Researcher: The target is the cell wall protein phiA from Botryosphaeriaceae: MVQNFTLVAAKPGSPIDNSPITATQSGLHLKSHEQPAIFQLKGDELFLYNDPPAQKLYTDRSGMGQGILQYTRDAAAAATLNPNRIEQNGWAVHGDRLQLKGTNFLATPGGSGGSWAVWMNTGNPNPGGQSGGVEFEAKIVPVSHPTGHHYSTL

The starting design is an 86-residue minibinder: GPALPYAALARHSRPLKEQAARMTLRAKKRGEREDLRLLEEVDDFIDAPDPGTFEETMASLERLVEKYGTPAQRREFRAVYAELRQ

Modelled complex:
Amino acid sequence: MVQNFTLVAAKPGSPIDNSPITATQSGLHLKSHEQPAIFQLKGDELFLYNDPPAQKLYTDRSGMGQGILQYTRDAAAAATLNPNRIEQNGWAVHGDRLQLKGTNFLATPGGSGGSWAVWMNTGNPNPGGQSGGVEFEAKIVPVSHPTGHHYSTL
Amino acid sequence: GPALPYAALARHSRPLKEQAARMTLRAKKRGEREDLRLLEEVDDFIDAPDPGTFEETMASLERLVEKYGTPAQRREFRAVYAELRQ
């Protein structure tokens, strides 16, 4: 049985501490008013818990993407992704933390409604040109009775 | 020149990349050498965004989306471009 979980930012003393990660049209965010995203780890790939088509998590490591966390729209759109520009493998659990290729995450403020964008922490403190980035660990919180959910696929 | 809208570029990178990849397949199928050359420049921008080529790159994408895109794809690109120009 594949375990379902939410991810909660762990950075004590920060504005984002204990904030759940949400999935929106513009990617993955903290401090949004959306319902927490539910994830499933399948091997070393991370998925949103949703009705088909499957939506896979990746980071966009192109110069344009700067490590932003995103998710695929559907299988046809996913097939267009250049594997040299993304990280979609290497998701792994370490204790109660989720990492991507041994790397934690960064959040930047300035999003809609006071939300924070989520990035793979590549050593750039200001992805998107935003100041005030905060490094955080993604804490796994198991969900035993997930409800059906759909995510924006714009 | 003005700084690039890096946060918006990151947020919209998925639809921009999807549009570029789709149009590359269509241009290859049609043998459109000039369109393929323009799409290579778009690819270069995706890898290394440059303020000096931003407007030219977006104009090239707009022309290509008008040529190859469905009405829905054209609307998607126009919405993205409007966000990038804020």
């Amino acid at each position: 049985m594949v375990q379902n979980f939410t991810l909660v930012a762990a950075k004590p003393g920060s504005p984002i501490d204990n904030s759940p990660i949400t999935a929106t049209q513009s990617g993955l965010h903290l401090k949004s008013h959306e319902q927490p995203a539910i994830f499933q780890l399948k091997g070393d790939e991370l998925f949103l818990y949703n009705d088909p088509p499957a939506q896979k998590l990746y980071t966009d490591r192109s110069g344009m993407g700067q490590g932003i966390l995103q998710y695929t729209r559907d299988a046809a759109a996913a097939a267009t992704l250049n594997p040299n520009r993304i990280e979609q493998n290497g998701w792994a659990v370490h204790g109660d933390r989720l990492q991507l290729k041994g790397t934690n995450f960064l959040a930047t403020p300035g999003g809609s409604g006071g939300s924070w964008a989520v990035w793979m922490n590549t050593g750039n403190p200001n992805p998107g040109g935003q100041s005030g980035g905060v490094e955080f660990e993604a804490k796994i919180v198991p969900v035993s009775h997930p409800t059906g959910h759909h995510y924006s696929t714009l | 020149g003005p700084a690039l809208p890096y946060a918006a570029l990151a947020r919209h990178s998925r639809p921009l990349k999807e549009q570029a990849a789709r149009m590359t397949l269509r241009a290859k199928k049609r043998g459109e050498r000039e369109d393929l050359r323009l799409l290579e420049e778009v690819d270069d921008f995706i890898d290394a965004p440059d303020p000096g080529t931003f407007e030219e790159t977006m104009a090239s994408l707009e022309r290509l989306v008008e040529k190859y895109g469905t009405p829905a794809q054209r609307r998607e690109f126009r919405a993205v471009y409007a966000e990038l120009r804020q």

How does it sit?

Modeller: Binder helix 1 lies across target Gly128, Trp119, Met64, Asp60 and Arg73. Helix 2 meets the target's Gly63–Met64 loop and Arg85, and helix 4 reaches Arg73. All structures and binding changes here are computed predictions, not measurements.

Researcher: What does L9Y/R14N do in helix 1?

Modeller: It is expected to hurt badly. Binder Leu9 rests on target Met64, and Arg14 hydrogen-bonds to the backbone of target Tyr71. The mutant has no reliable placement. Tyrosine may be too bulky or asparagine too short, but the two effects can't be separated.

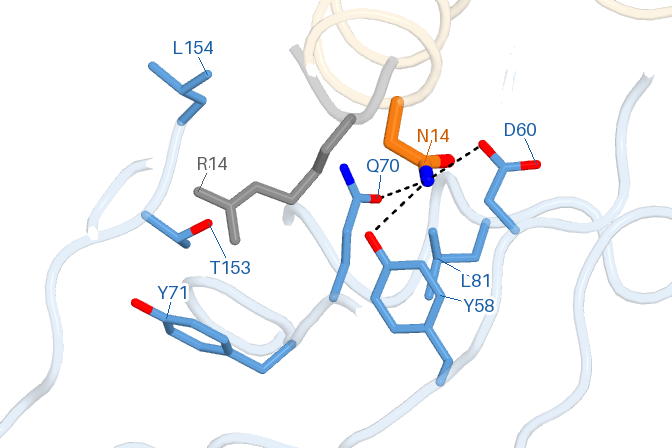
R14N near target Gln70 and Tyr71, with the old side chain gray, the new one orange and target residues blue. Only one of the repeated predictions is pictured each time, with dashes for its possible hydrogen bonds; some don't hold up in repeat predictions, and the text doesn't count them.

Researcher: And L9I/A10L, in the same helix?

Modeller: This pair is also expected to hurt greatly, leaving the pose uncertain. Besides changing Leu9's contact with target Met64, it enlarges binder Ala10, which nestles against target Gly65, Ile68 and Trp119. Crowding there is plausible.

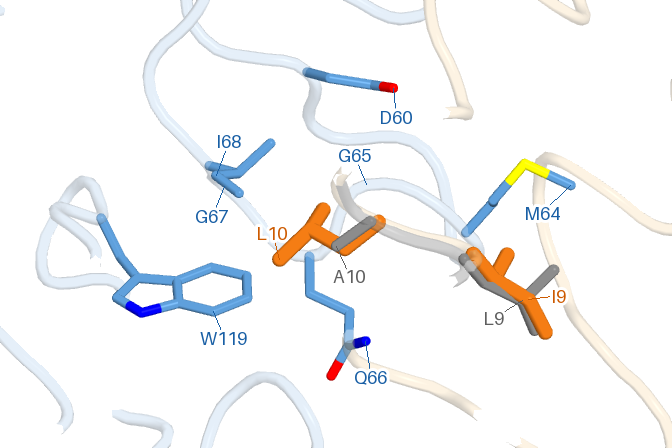
L9I/A10L overlaid on the earlier pose, with target Met64, Ile68 and Trp119.

Researcher: What about E76L in helix 4?

Modeller: Predicted binding stays about the same. Binder Glu76 gives up its salt bridge with target Arg73, and leucine leans on target Leu154 instead. That bridge seems replaceable.

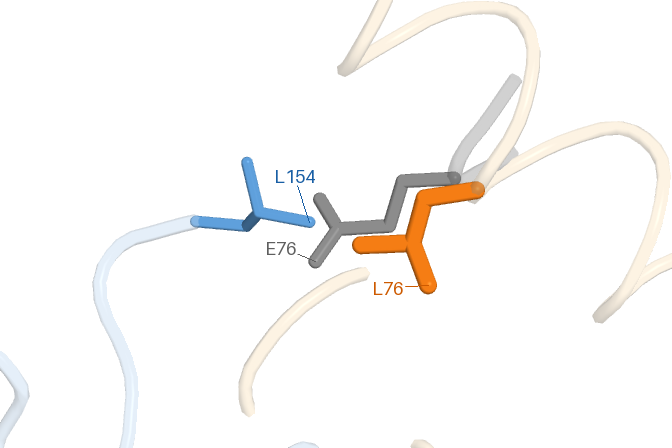
E76L beside target Leu154, with the old binder overlaid on the new pose.

Researcher: And E76M?

Modeller: That one is expected to hurt. Methionine makes the same trade of target Arg73 for Leu154, so the contacts don't explain why it fares worse than leucine.

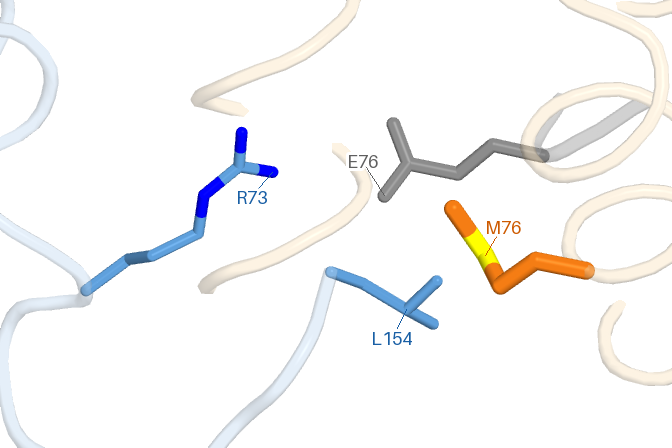
E76M with target Arg73 and Leu154.

Researcher: How does R14D/E18D fare in helix 1?

Modeller: It is expected to hurt severely, and no dependable pose emerges. Binder Arg14 reaches the backbone of target Tyr71, while Glu18 pairs with target Arg73. Aspartate can't donate arginine's hydrogen bond, and at 18 it keeps the charge but shortens the reach. Either could matter.

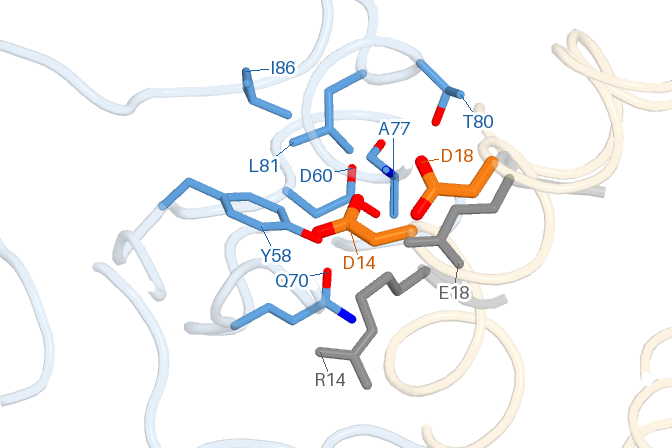
R14D/E18D overlaid on the earlier pose, near target Gln70, Ala77 and Thr80.

Researcher: What happens with I46F in helix 2?

Modeller: It is expected to help a great deal, and becomes the running best. Binder Ile46 touches target Met64 and Arg85, with backbone hydrogen bonds to Gly63 and Met64. Phenylalanine keeps only the Met64 contacts, while binder Lys17 also settles against that residue. An aromatic ring may suit methionine's sulfur, though the contacts alone don't account for so large a gain.

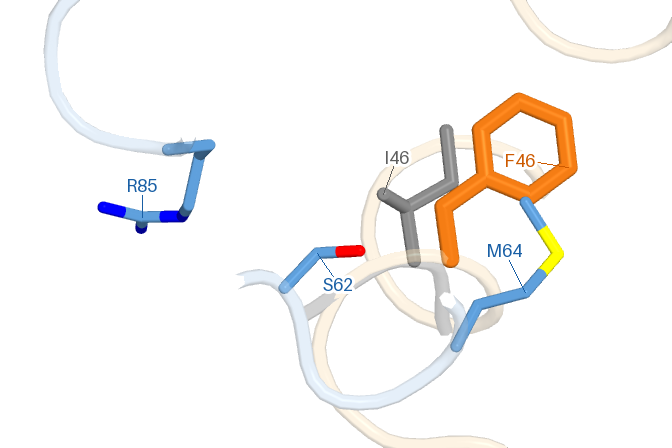
I46F with target Ser62, Met64 and Arg85.

Researcher: On that background, what of R14K/D47E, in helices 1 and 2?

Modeller: The pair is expected to hurt, although both charges are conserved. Binder Lys14 still bonds to the backbone of target Tyr71 but loses arginine's packing against that residue. Glu47 keeps aspartate's contacts with target Gly63 and Arg85. The lost packing is a possible cause, unproven in a double mutant.

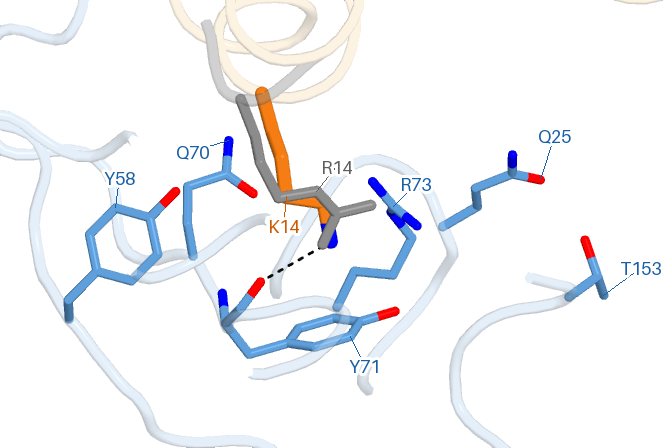
R14K with target Gln70, Tyr71 and Arg73.

Researcher: What does K17H do in helix 1?

Modeller: Little change is expected. Binder Lys17 forms a salt bridge with target Asp60, bonds to Ser62 and lies against Met64. Histidine hydrogen-bonds to Asp60 and stays on Met64, so a full positive charge appears optional.

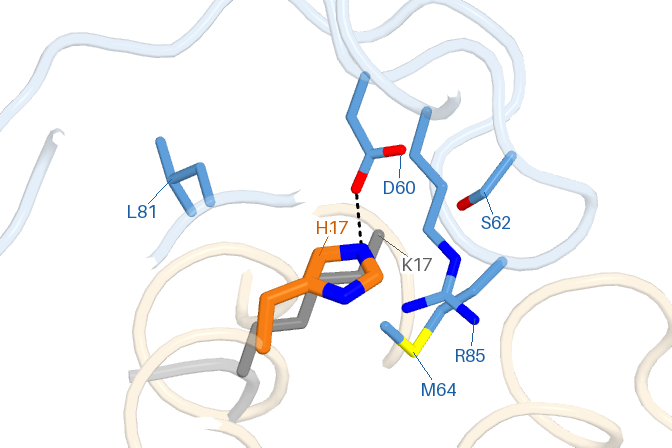
K17H with target Asp60, Ser62 and Met64.

Researcher: And A10I, in that helix?

Modeller: This is expected to hurt substantially. Isoleucine still touches target Gly65, Ile68 and Trp119, but alanine's backbone bond to Gln70 aside, the telling change is nearby: binder Ala7 loses its hold on target Gly128 and Gln130. The larger, branched side chain probably props the helix away from that loop.

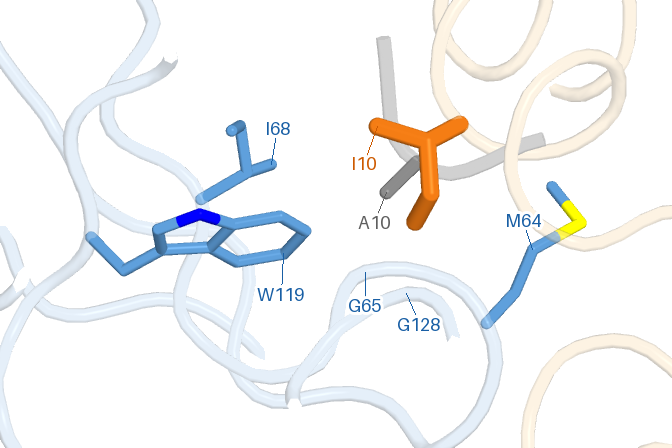
A10I with target Gly65, Ile68, Trp119 and Gly128.

Researcher: How about P15A/D43S, in helices 1 and 2?

Modeller: Together they are expected to help, giving a new running best. Neither binder position had a steady target contact, and now Ala15 only grazes target Arg73. Nearby, binder Arg14 gains packing on Arg73 and Leu16 on target Met64. Removing a proline may let helix 1 sit more regularly, but Ser43 could also contribute.

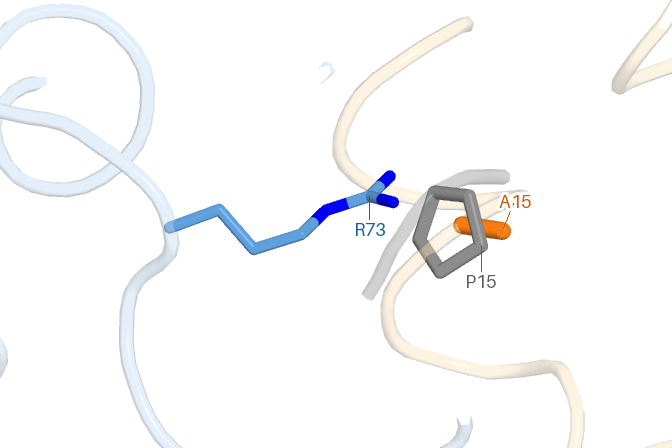
P15A beside target Arg73.

Researcher: What about A10L/R11H in helix 1?

Modeller: The mutant is expected to hurt considerably. Binder Leu10 keeps target Trp119 but loses Gly65 and Ile68, while His11 rests on target Ser26, which arginine only brushed. The binder shifts, and its Ala7 again leaves target Gly128 and Gln130. This resembles A10I, suggesting crowding at position 10.

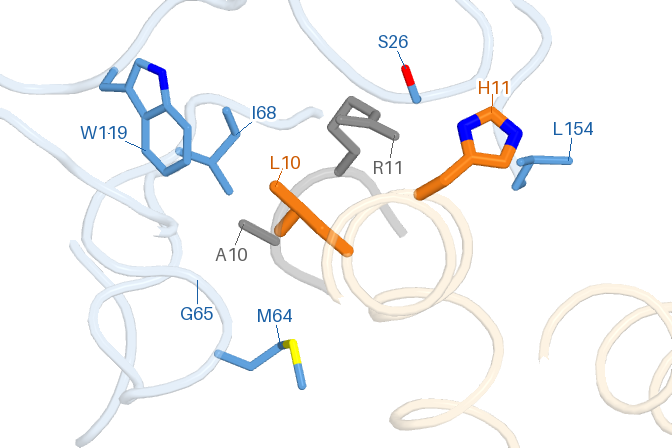
A10L/R11H with target Ser26, Ile68 and Trp119.

Researcher: And A7G/K17P, along the same helix?

Modeller: These are expected to hurt. Binder Gly7 keeps the backbone bond to target Gly128 but loses alanine's packing there and on Gln130. Pro17 retains target Met64 while dropping lysine's bonds to Asp60 and Ser62. Both residues also tend to destabilize helices, which may add to the cost.

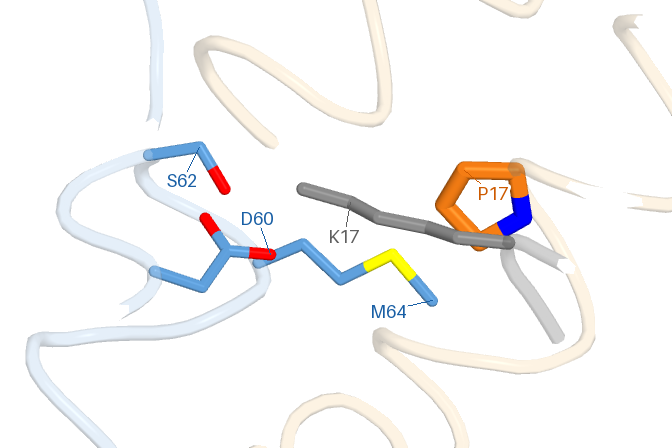
K17P with target Asp60, Ser62 and Met64.

Researcher: What does A7L/L16F do there?

Modeller: It is expected to hurt heavily, with no trustworthy pose. Binder Ala7 sits backbone to backbone with target Gly128, and Leu16 lies on target Met64. Both replacements add bulk, and either might prevent that close approach.

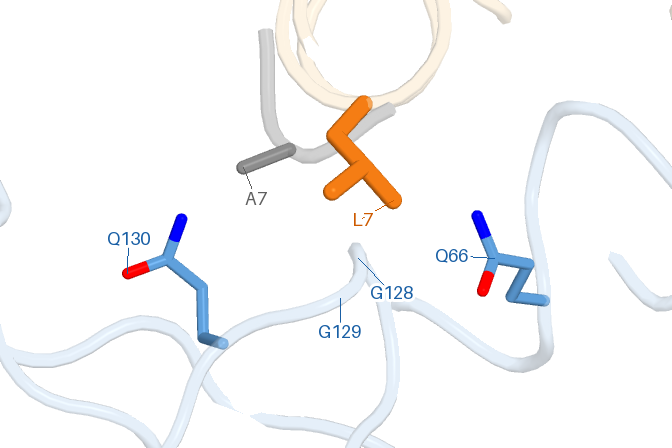
A7L overlaid on the earlier pose, near target Gly128, Gly129 and Gln130.

Researcher: And A7T alone?

Modeller: It too is expected to hurt. Binder Thr7 keeps the backbone bond and adds hydrogen bonds to target Gly128 and Gln130, but loses alanine's packing on Gly128. A snug fit may matter more here than extra polar bonds, and threonine is less comfortable in a helix.

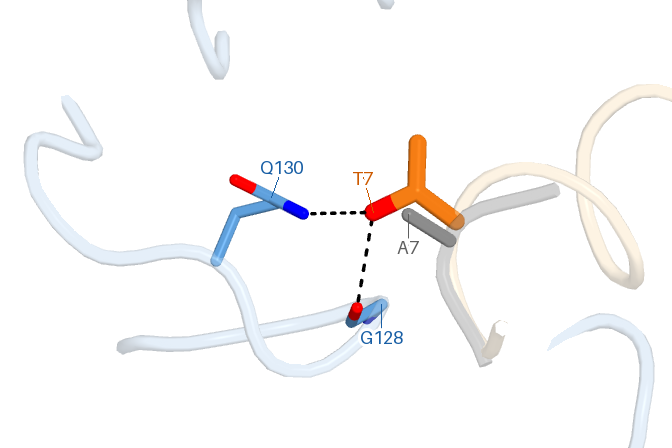
A7T with target Gly128 and Gln130.

Researcher: What of K17E/F46I, in helices 1 and 2?

Modeller: This combination is expected to help, and becomes the running best. Binder Glu17 stays on target Met64 but replaces the salt bridge to Asp60 with a like-charge approach, normally unfavorable. Ile46 keeps Met64 and regains target Arg85, to which binder Ser43 now hydrogen-bonds. Those gains may offset the repulsion, though neither mutation can be credited alone. Since I46F was favorable earlier, the preference at 46 may depend on the rest of the binder.

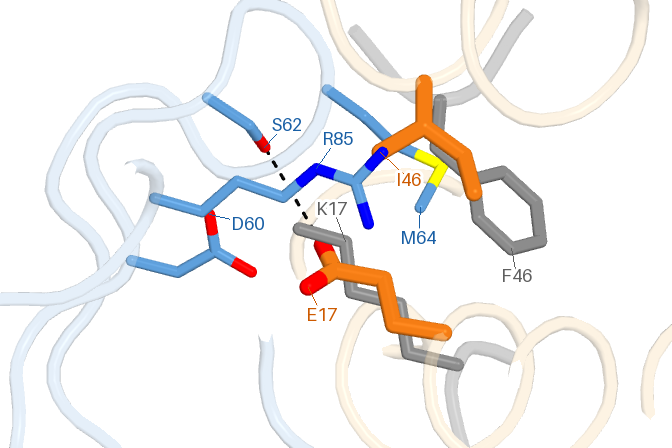
K17E/F46I with target Asp60, Met64 and Arg85.

Researcher: How does S43P/I46D fare in helix 2?

Modeller: It is expected to hurt sharply, and the binder's position becomes unclear. Proline removes the hydroxyl that binder Ser43 offers target Arg85 and may distort the helix. Aspartate puts a charge where Ile46 covers the nonpolar target Met64. Either could unseat the helix.

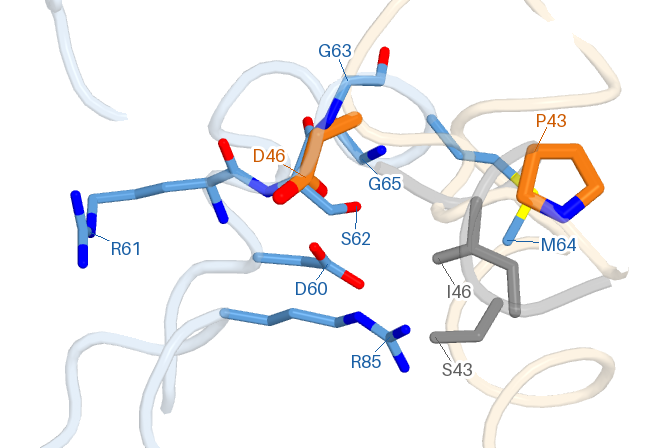
S43P/I46D overlaid on the earlier pose, near target Gly63, Met64 and Arg85.

Researcher: And S13N/E18Y in helix 1?

Modeller: They are expected to hurt a lot, again without a credible pose. Binder Ser13 hydrogen-bonds to target Asp60, and asparagine may not fit in its place. Tyrosine can't reproduce Glu18's salt bridge with target Arg73. Their separate costs are unknown.

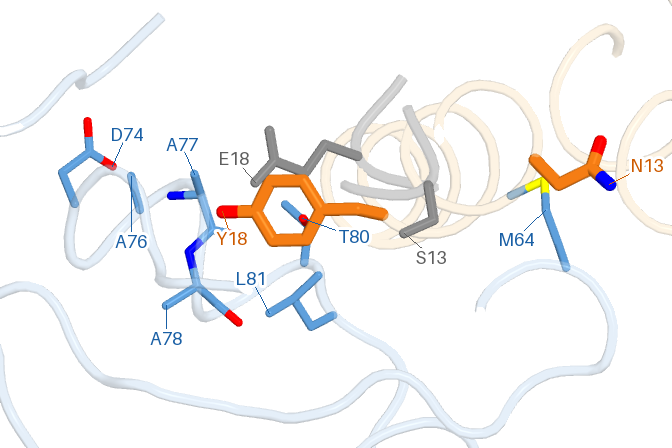
S13N/E18Y overlaid on the earlier pose, near target Met64, Ala77 and Thr80.

Researcher: Which design comes out best overall?

Modeller: The one carrying P15A/K17E/D43S, with isoleucine restored at 46. Its interface is confidently modelled, and it is predicted to bind far better than the start: GPALPYAALARHSRALEEQAARMTLRAKKRGEREDLRLLEEVSDFIDAPDPGTFEETMASLERLVEKYGTPAQRREFRAVYAELRQ

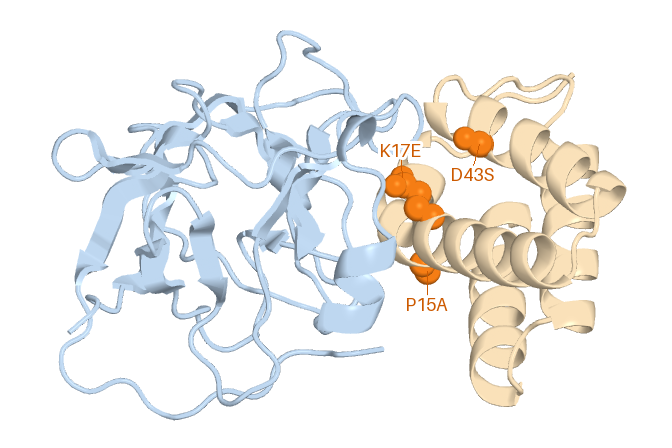
The final complex, with the target pale blue, the binder pale orange and side chains that differ from the start as orange spheres.

Researcher: So what does this target want from a binder?

Modeller: The predictions favor a close-fitting helix 1, with alanine at binder position 7 against target Gly128 and at 10 against Ile68 and Trp119. They also favor nonpolar cover for target Met64, from binder Leu9, Leu16, Pro49 and isoleucine or phenylalanine at 46.

Among polar contacts, the favored designs keep binder Ser13 on target Asp60, Arg14 on the Tyr71 backbone, Glu18 on Arg73 and Asp47 on Arg85, though these were only changed in pairs. Alanine at 15 with serine at 43 is preferred. Binder positions 17 and 76 tolerate some substitutions, so not every salt bridge looks essential.

The predictions argue most clearly against extra bulk at 7 and 10. Mutants that shorten the side chains at 14 or 18, put a charge at 46, or introduce proline into the contacting helices are also disfavored.